Researcher: An exposed leucine on a helix sits at the heart of our site on a bacterial head-tail connector protein.

The target sequence is: MPIVDLETVKKHLRVFHEDEDVEIGLYRDAAESIVTQHLDREVVAVGETPSAADGIAATPAIVSAILLVTGDLYE

The starting nanobody is: QVQLVESGGGLVQPGGSLRLSCAASRSDFRFYVVGWYRQAPGKERESVASHGIDGNTNYADSVKGRFTISRDNAKNTVYLQMNSLKPEDTAVYYCTTLNVLDRKMSWGQGTQVTVSS

Here is the predicted structure of the unmutated complex.
């Protein structure tokens, strides 16, 4: 289950076509993995409940970090 | 340059199982996000599954509960276990990798999966 959905990523990147959906998805997955590994705890999407005791739902700062890293990978 | 070779495709009856493999050359897989996508004739490419460096996995809704992505870093190999196969799963399946250190994405040549009576 992704933390940031593909539509949100594409709006951030200003991509309005579907030709790169596979690639953008992989960049987003990589960005989430990088950010989550740095935080060293479970992170779930906004509105979801974490399963681990120290898990957190994504904050606006976490979402922004994922989007920035995705943008860096995409370029 | 990572070279990726998929294998394990074939013809299988509905309800059957296949295990796809993707072997990577000359790599330290610990820094790779890996994934699978598929494309059927006349259809758009569809992401199927991904496996992050932290162990997190993502699946397309159409395959959740039926497909499992895994990796063996000692063998530089990615697997896709496909159970309860349906005719709708018929496609060419491609392995993908993204090296998070150098930002390079690589693709395999694909392996055909055909689910038919």
């Amino acid at each position: 289950m992704p933390i940031v959905d593909l539509e949100t990523v594409k709006k951030h990147l200003r991509v309005f076509h579907e030709d790169e959906d596979v690639e953008i998805g992989l960049y987003r997955d990589a960005a989430e993995s990088i950010v989550t590994q740095h935080l060293d705890r479970e992170v779930v999407a906004v509105g979801e409940t974490p399963s681990a005791a120290d898990g957190i739902a994504a904050t606006p700062a976490i979402v922004s970090a994922i989007l920035l890293v995705t943008g860096d990978l995409y370029e | 340059q990572v070279q990726l070779v998929e294998s394990g495709g074939g013809l299988v009856q509905p309800g059957g199982s296949l295990r796809l493999s993707c072997a990577a050359s000359r790599s330290d897989f610990r820094f790779y996000v890996v994934g699978w996508y598929r494309q059927a004739p006349g259809k758009e490419r569809e992401s199927v599954a991904s496996h992050g460096i932290d162990g997190n996995t993502n699946y397309a809704d159409s395959v959740k509960g039926r497909f499992t992505i895994s990796r063996d870093n000692a063998k530089n190999t990615v697997y896709l276990q496909m159970n309860s196969l349906k005719p709708e799963d018929t496609a060419v399946y491609y392995c993908t990798t993204l090296n998070v250190l150098d930002r390079k994405m690589s693709w395999g040549q694909g392996t055909q999966v055909t689910v038919s009576s």

Modeller: That is target L26, contacted by binder V33, L98 and M105. Numbering is sequential along each chain, with no antibody scheme. All structures and binding effects here are a prediction model's plausible guesses, not measurements.

Researcher: What do the binder changes V33→Y in CDR1 and L98→Y and M105→W in CDR3 do?

Modeller: They are predicted to weaken binding greatly. The original side chains surround target L26 and reach E23, Y27 and A30. The mutant has no reliable placement, perhaps because three aromatic side chains crowd this patch.

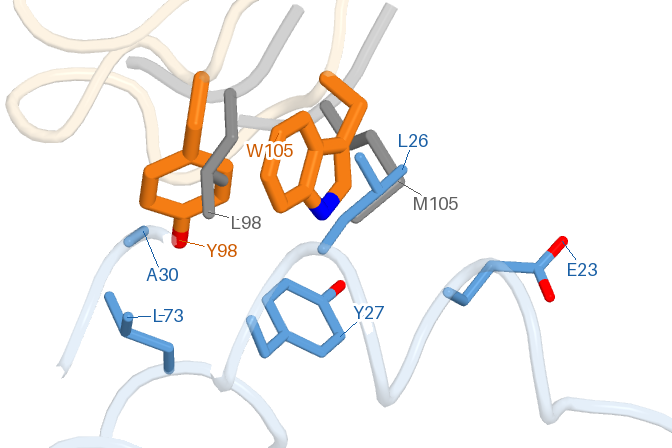
L98→Y and M105→W near target L26 and Y27, with old side chains gray, new ones orange and target residues blue. Only one of the repeated predictions is pictured each time, with dashes for its possible hydrogen bonds; the description keeps to bonds found in a majority of the models.

Researcher: And N58→A in CDR2, with V100→I and M105→Y in CDR3?

Modeller: This mutant underperforms badly in silico, with no dependable pose. Alanine cannot make N58's hydrogen bonds to target D29 and the M1 backbone, though the changes facing target I34 and Y27 could also matter.

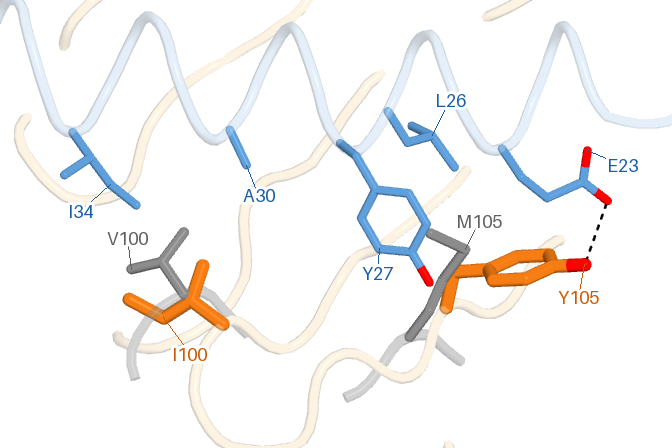
M105→Y and V100→I near target L26, Y27 and I34.

Researcher: How about S50→G in CDR2, N58→H and L98→S?

Modeller: The calculation strongly disfavors them and cannot settle the binder. S50 and N58 both hydrogen-bond to target D29, while L98 covers target L26 and Y27, so polar and hydrophobic contacts may suffer together.

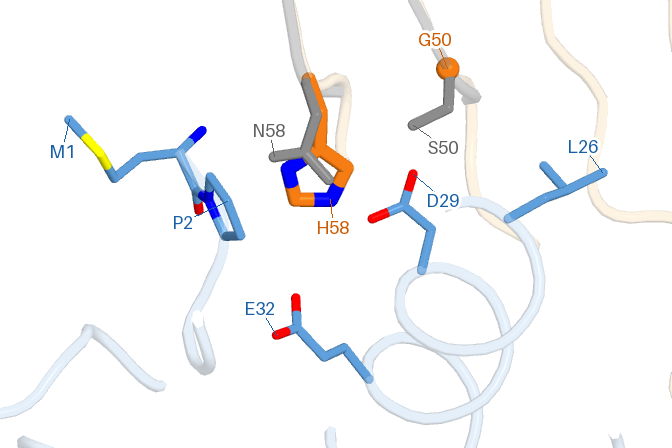
N58→H and S50→G overlaid on the earlier pose, near target M1, P2 and D29.

Researcher: What about S50→G and N58→D, with R103→K in CDR3?

Modeller: Predicted binding is much weaker, and the pose uncertain. Aspartate would put a negative charge beside target D29, while the shorter lysine might disturb R103's salt bridge to target D72.

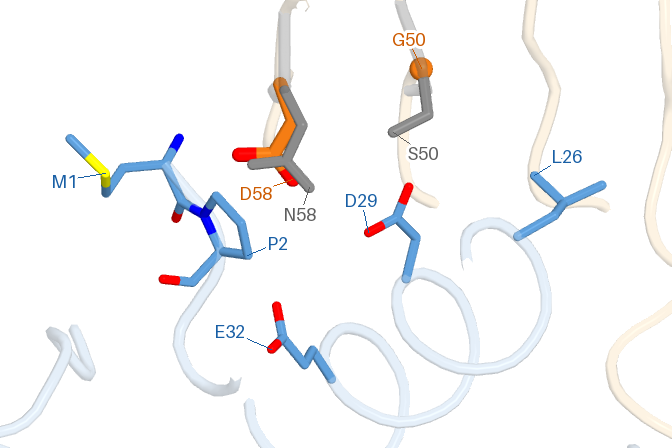
N58→D and S50→G overlaid on the earlier pose, near target D29 and E32.

Researcher: And G52→S and D54→E in CDR2, with T96→V in CDR3?

Modeller: Together they are predicted to strengthen binding, and the mutant becomes the running best. S52 rests against target D29, E54 keeps a hydrogen bond to target S33, and position 96 still only grazes target L26. The pose shifts, with framework S47 replacing Y37 and R45 against target V22. No single change can take the credit.

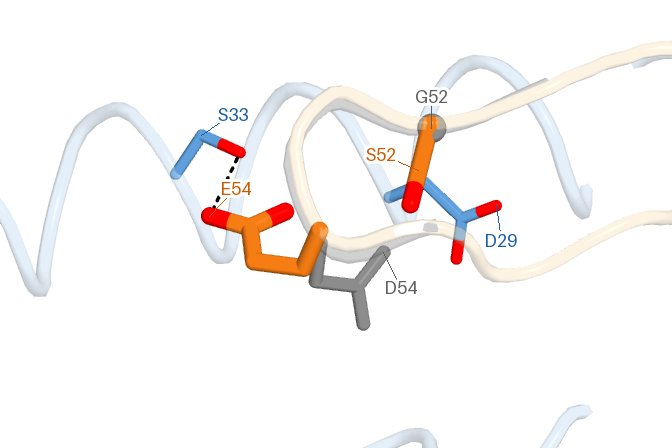
D54→E and G52→S beside target D29 and S33, with the old binder overlaid on the new pose.

Researcher: What does Y59→G in CDR2 do?

Modeller: It is heavily disfavored, leaving no trustworthy pose. Y59 only brushes target V22, so contacts don't explain this. Glycine might loosen the binder's own structure.

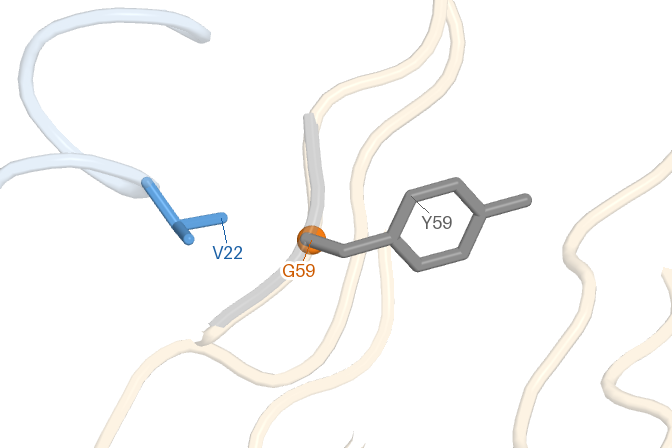
Y59→G overlaid on the earlier pose, near target V22.

Researcher: And V100→I alone?

Modeller: It outperforms the running best in silico and is kept. Isoleucine meets the same target residues as valine, A30, S33 and I34, and its extra carbon probably fills that surface better. Binder M105 also gains contact with target Y27.

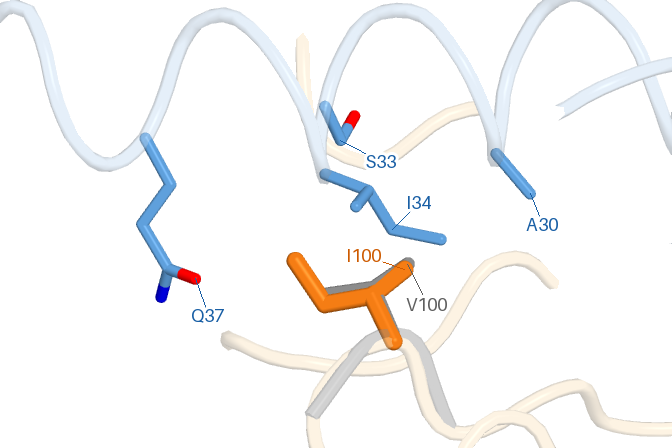
V100→I beside target A30, S33 and I34.

Researcher: What about S52→G, E54→D and N58→E?

Modeller: They are predicted to weaken binding sharply, with no clear docking position. Two changes restore starting residues, while glutamate replaces N58's hydrogen-bonding amide with a charge that target D29 may repel.

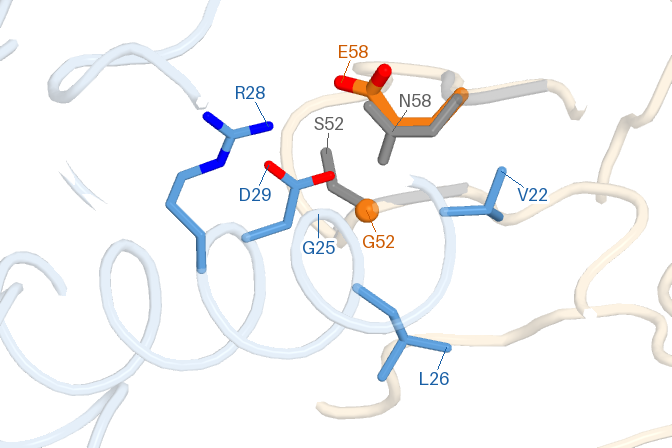
N58→E and S52→G overlaid on the earlier pose, near target R28 and D29.

Researcher: And S52→G by itself?

Modeller: That also underperforms severely in silico, and the pose becomes unreliable. In this background, serine appears to matter, through its contact with target D29 or by restraining the loop.

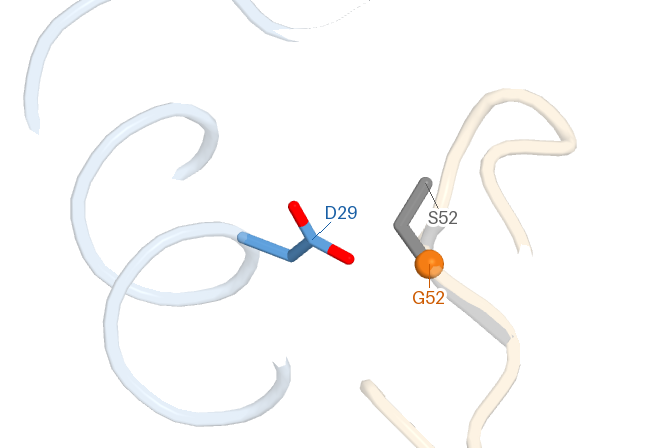
S52→G overlaid on the earlier pose, beside target D29.

Researcher: How do V33→N, S50→P and CDR2's I53→V fare?

Modeller: The calculation strongly disfavors them and finds no convincing fit. V33 and S50 both lie against target L26, while I53 hardly reaches target S33. Asparagine may be too polar there, and proline may distort the strand.

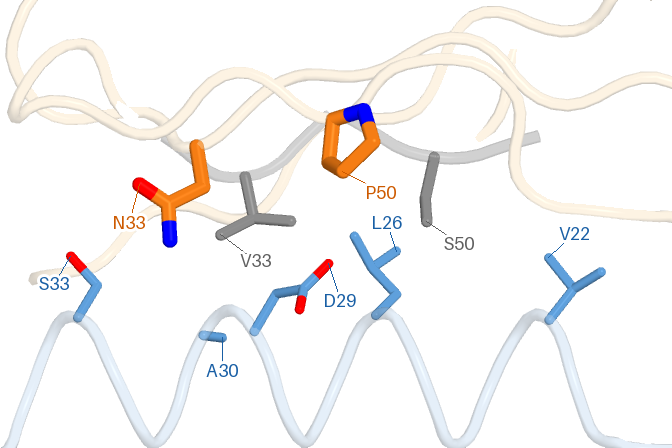
V33→N and S50→P near target L26, D29 and A30.

Researcher: What about E54→N, V96→T and I100→V?

Modeller: Modelled binding weakens greatly, with no settled pose. Valine undoes the favored enlargement against target A30, S33 and I34, but its effect cannot be separated from the changes near target S33 and L26.

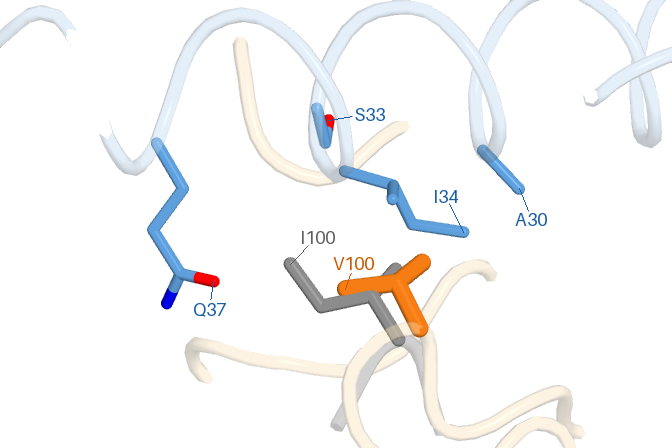
I100→V overlaid on the earlier pose, near target A30, S33 and I34.

Researcher: And S52→G, V96→T and M105→R?

Modeller: This mutant is favored by the calculation, and all three changes carry forward. Where methionine simply lay against target Y27, R105 hydrogen-bonds to it and contacts target L26, as suits a long chain with a polar tip. G52 and T96 make little or no contact, but binder N56 gains a hydrogen bond to the target M1 backbone, and N58 one to target R28. These gains may explain why glycine is now tolerated.

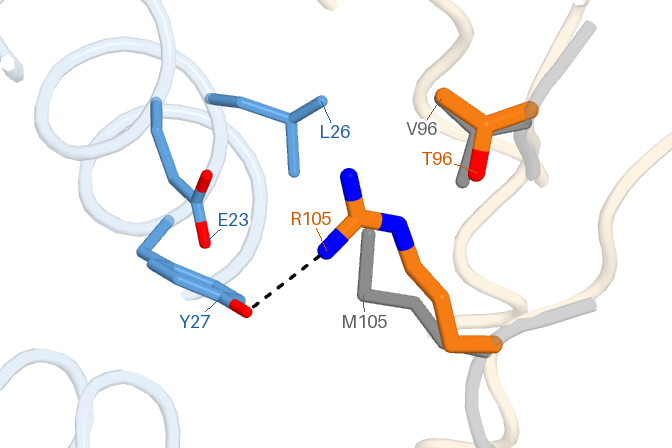
M105→R and V96→T near target E23, L26 and Y27.

Researcher: What do I53→P, N58→Y and R105→M do?

Modeller: They underperform by a wide margin in silico, leaving the placement unresolved. Methionine cannot keep the hydrogen bond to target Y27, and tyrosine probably fits poorly where N58 bonds to target R28 and D29.

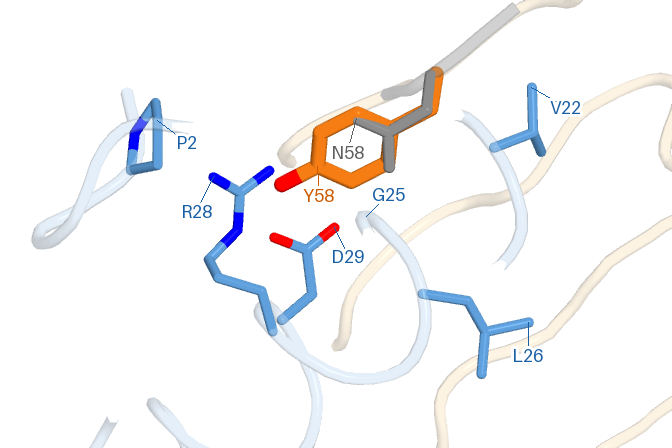
N58→Y overlaid on the earlier pose, near target G25, R28 and D29.

Researcher: And Y32→S in CDR1, with E54→N and R105→M?

Modeller: These are predicted to weaken binding. Position 32 makes no lasting contact either way. In a shifted pose, N54 bonds to target T36 and the S33 backbone, while M105 covers target E23, L26 and Y27. Losing the hydrogen bonds from R105 to target Y27 and from Y37 to target E23 may outweigh that.

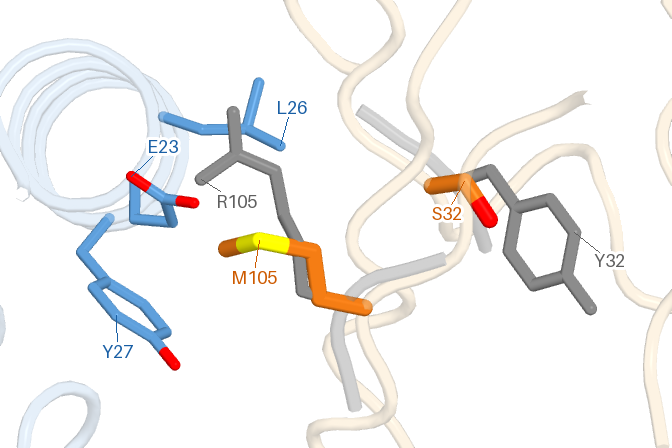
R105→M and Y32→S with target E23, L26 and Y27, the old binder overlaid on the new pose.

Researcher: How about I53→Q, L98→V and I100→V?

Modeller: The mutant underperforms in silico. Q53 adds a hydrogen bond to target S33, but V98 keeps only target L26, losing Y27 and L73. V100 retains its partners with less bulk. Thinner hydrophobic packing is a plausible cause.

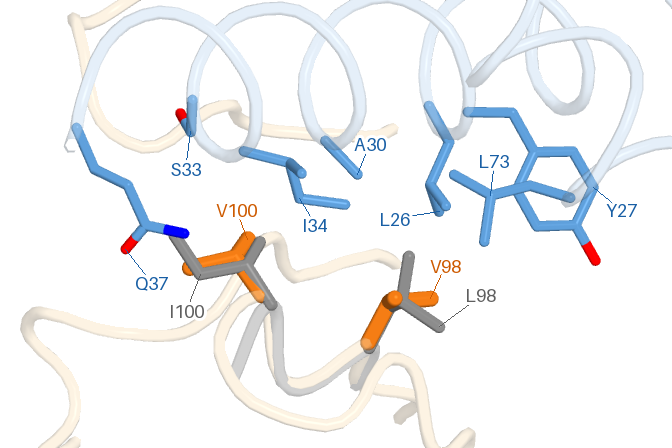
I100→V and L98→V near target L26, Y27, I34 and L73.

Researcher: What about G52→L, I53→P and R105→F?

Modeller: They are strongly disfavored by the calculation. L52 adds contact with target D29 and S33, and P53 stays peripheral, but F105 meets target Y27 without a hydrogen bond. The pose shifts, pulling binder V33 off target L26 and bringing framework E44 near target E18, a likely repulsion.

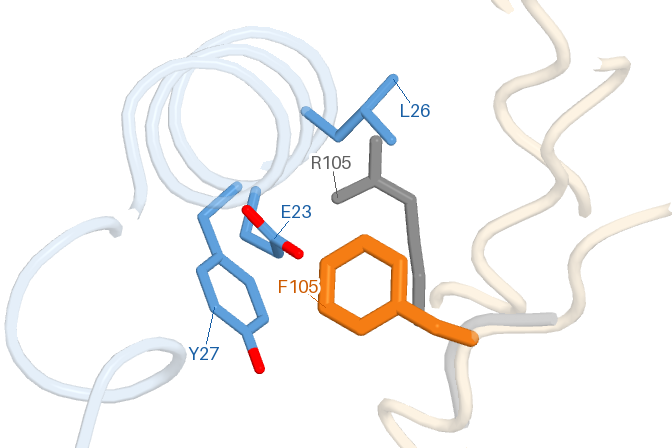
R105→F near target E23, L26 and Y27, with the old binder overlaid on the new pose.

Researcher: And E54→H, CDR2's N56→Y and R105→K?

Modeller: Binding is expected to weaken substantially. Lysine preserves the hydrogen bond to target Y27, but H54 loses the one to target S33. Y56 still touches target M1 and P2, without asparagine's bonds to M1 and D29. Those CDR2 losses may be responsible.

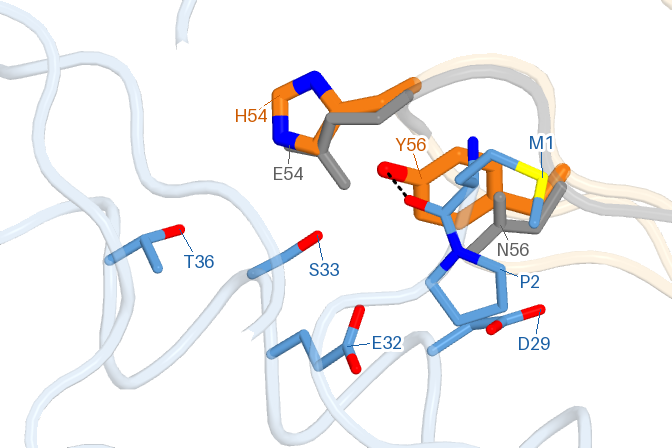
N56→Y and E54→H near target M1, P2, D29 and S33.

Researcher: What happens with S50→L, E54→K and R105→L?

Modeller: The mutant greatly underperforms in silico and docks differently. Position 50 moves from target L26 to D29, K54 loses the bond to target S33, and L105 touches target Y27 without bonding. Added hydrophobic contact apparently fails to compensate.

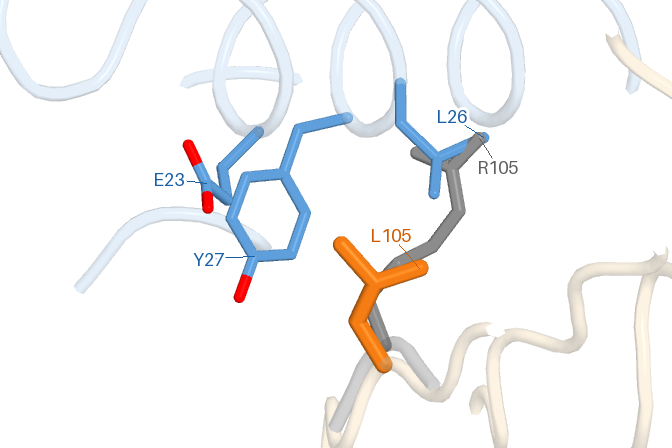
R105→L near target E23, L26 and Y27, with the old binder overlaid on the new pose.

Researcher: And N56→S, N58→Y and R105→Y?

Modeller: Predicted binding falls steeply, and no credible pose emerges. Both asparagines bonding to target M1, R28 and D29 are replaced, along with the arginine at target Y27. Serine may be too short and the tyrosines too bulky.

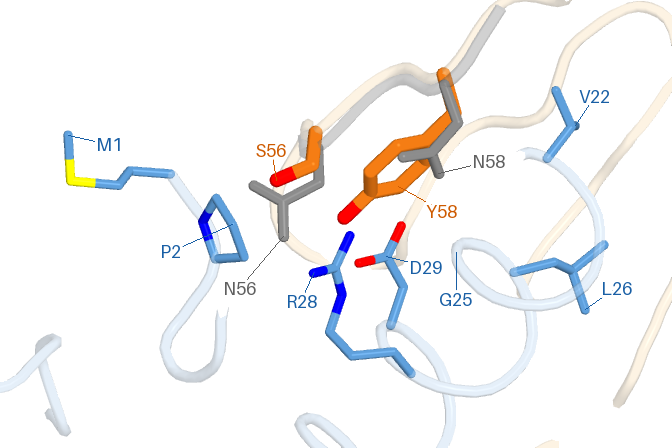
N58→Y and N56→S overlaid on the earlier pose, near target M1, R28 and D29.

Researcher: Which design is best overall?

Modeller: The one carrying D54→E, V100→I and M105→R, which far outperforms the start in silico and has a confidently predicted interface. Positions 52 and 96 are back to their starting residues.

Its sequence is: QVQLVESGGGLVQPGGSLRLSCAASRSDFRFYVVGWYRQAPGKERESVASHGIEGNTNYADSVKGRFTISRDNAKNTVYLQMNSLKPEDTAVYYCTTLNILDRKRSWGQGTQVTVSS

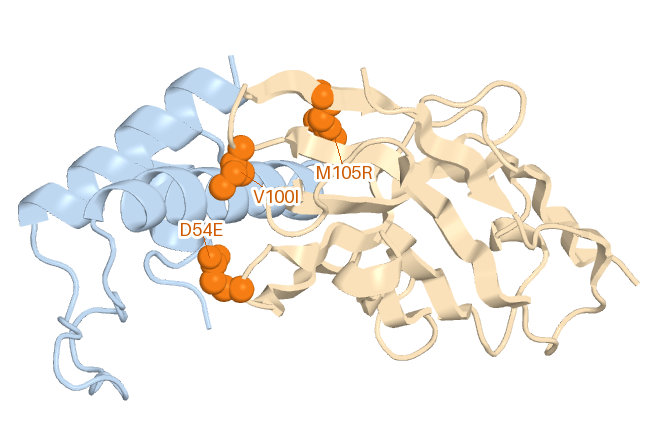
The final complex, with the target pale blue, the binder pale orange and side chains differing from the start as orange spheres.

Researcher: So what does this target want from a binder?

Modeller: The predictions favor aliphatic side chains along the target helix: V33 against L26 and A30, L98 against L26, Y27 and nearby L73, and I100 against A30, S33 and I34. Of these, only I100 is supported by an isolated change.

Around that core, they favor hydrogen bonds: N56 and N58 to target D29 and its neighbors, E54 to target S33, and R105 to target Y27.

They disfavor glycine at binder position 59, and accept it at 52 only in some backgrounds. Mutants with acidic or aromatic residues at 58, smaller residues at 98, or aromatics at 105 also fare poorly in the calculation, though always alongside other changes.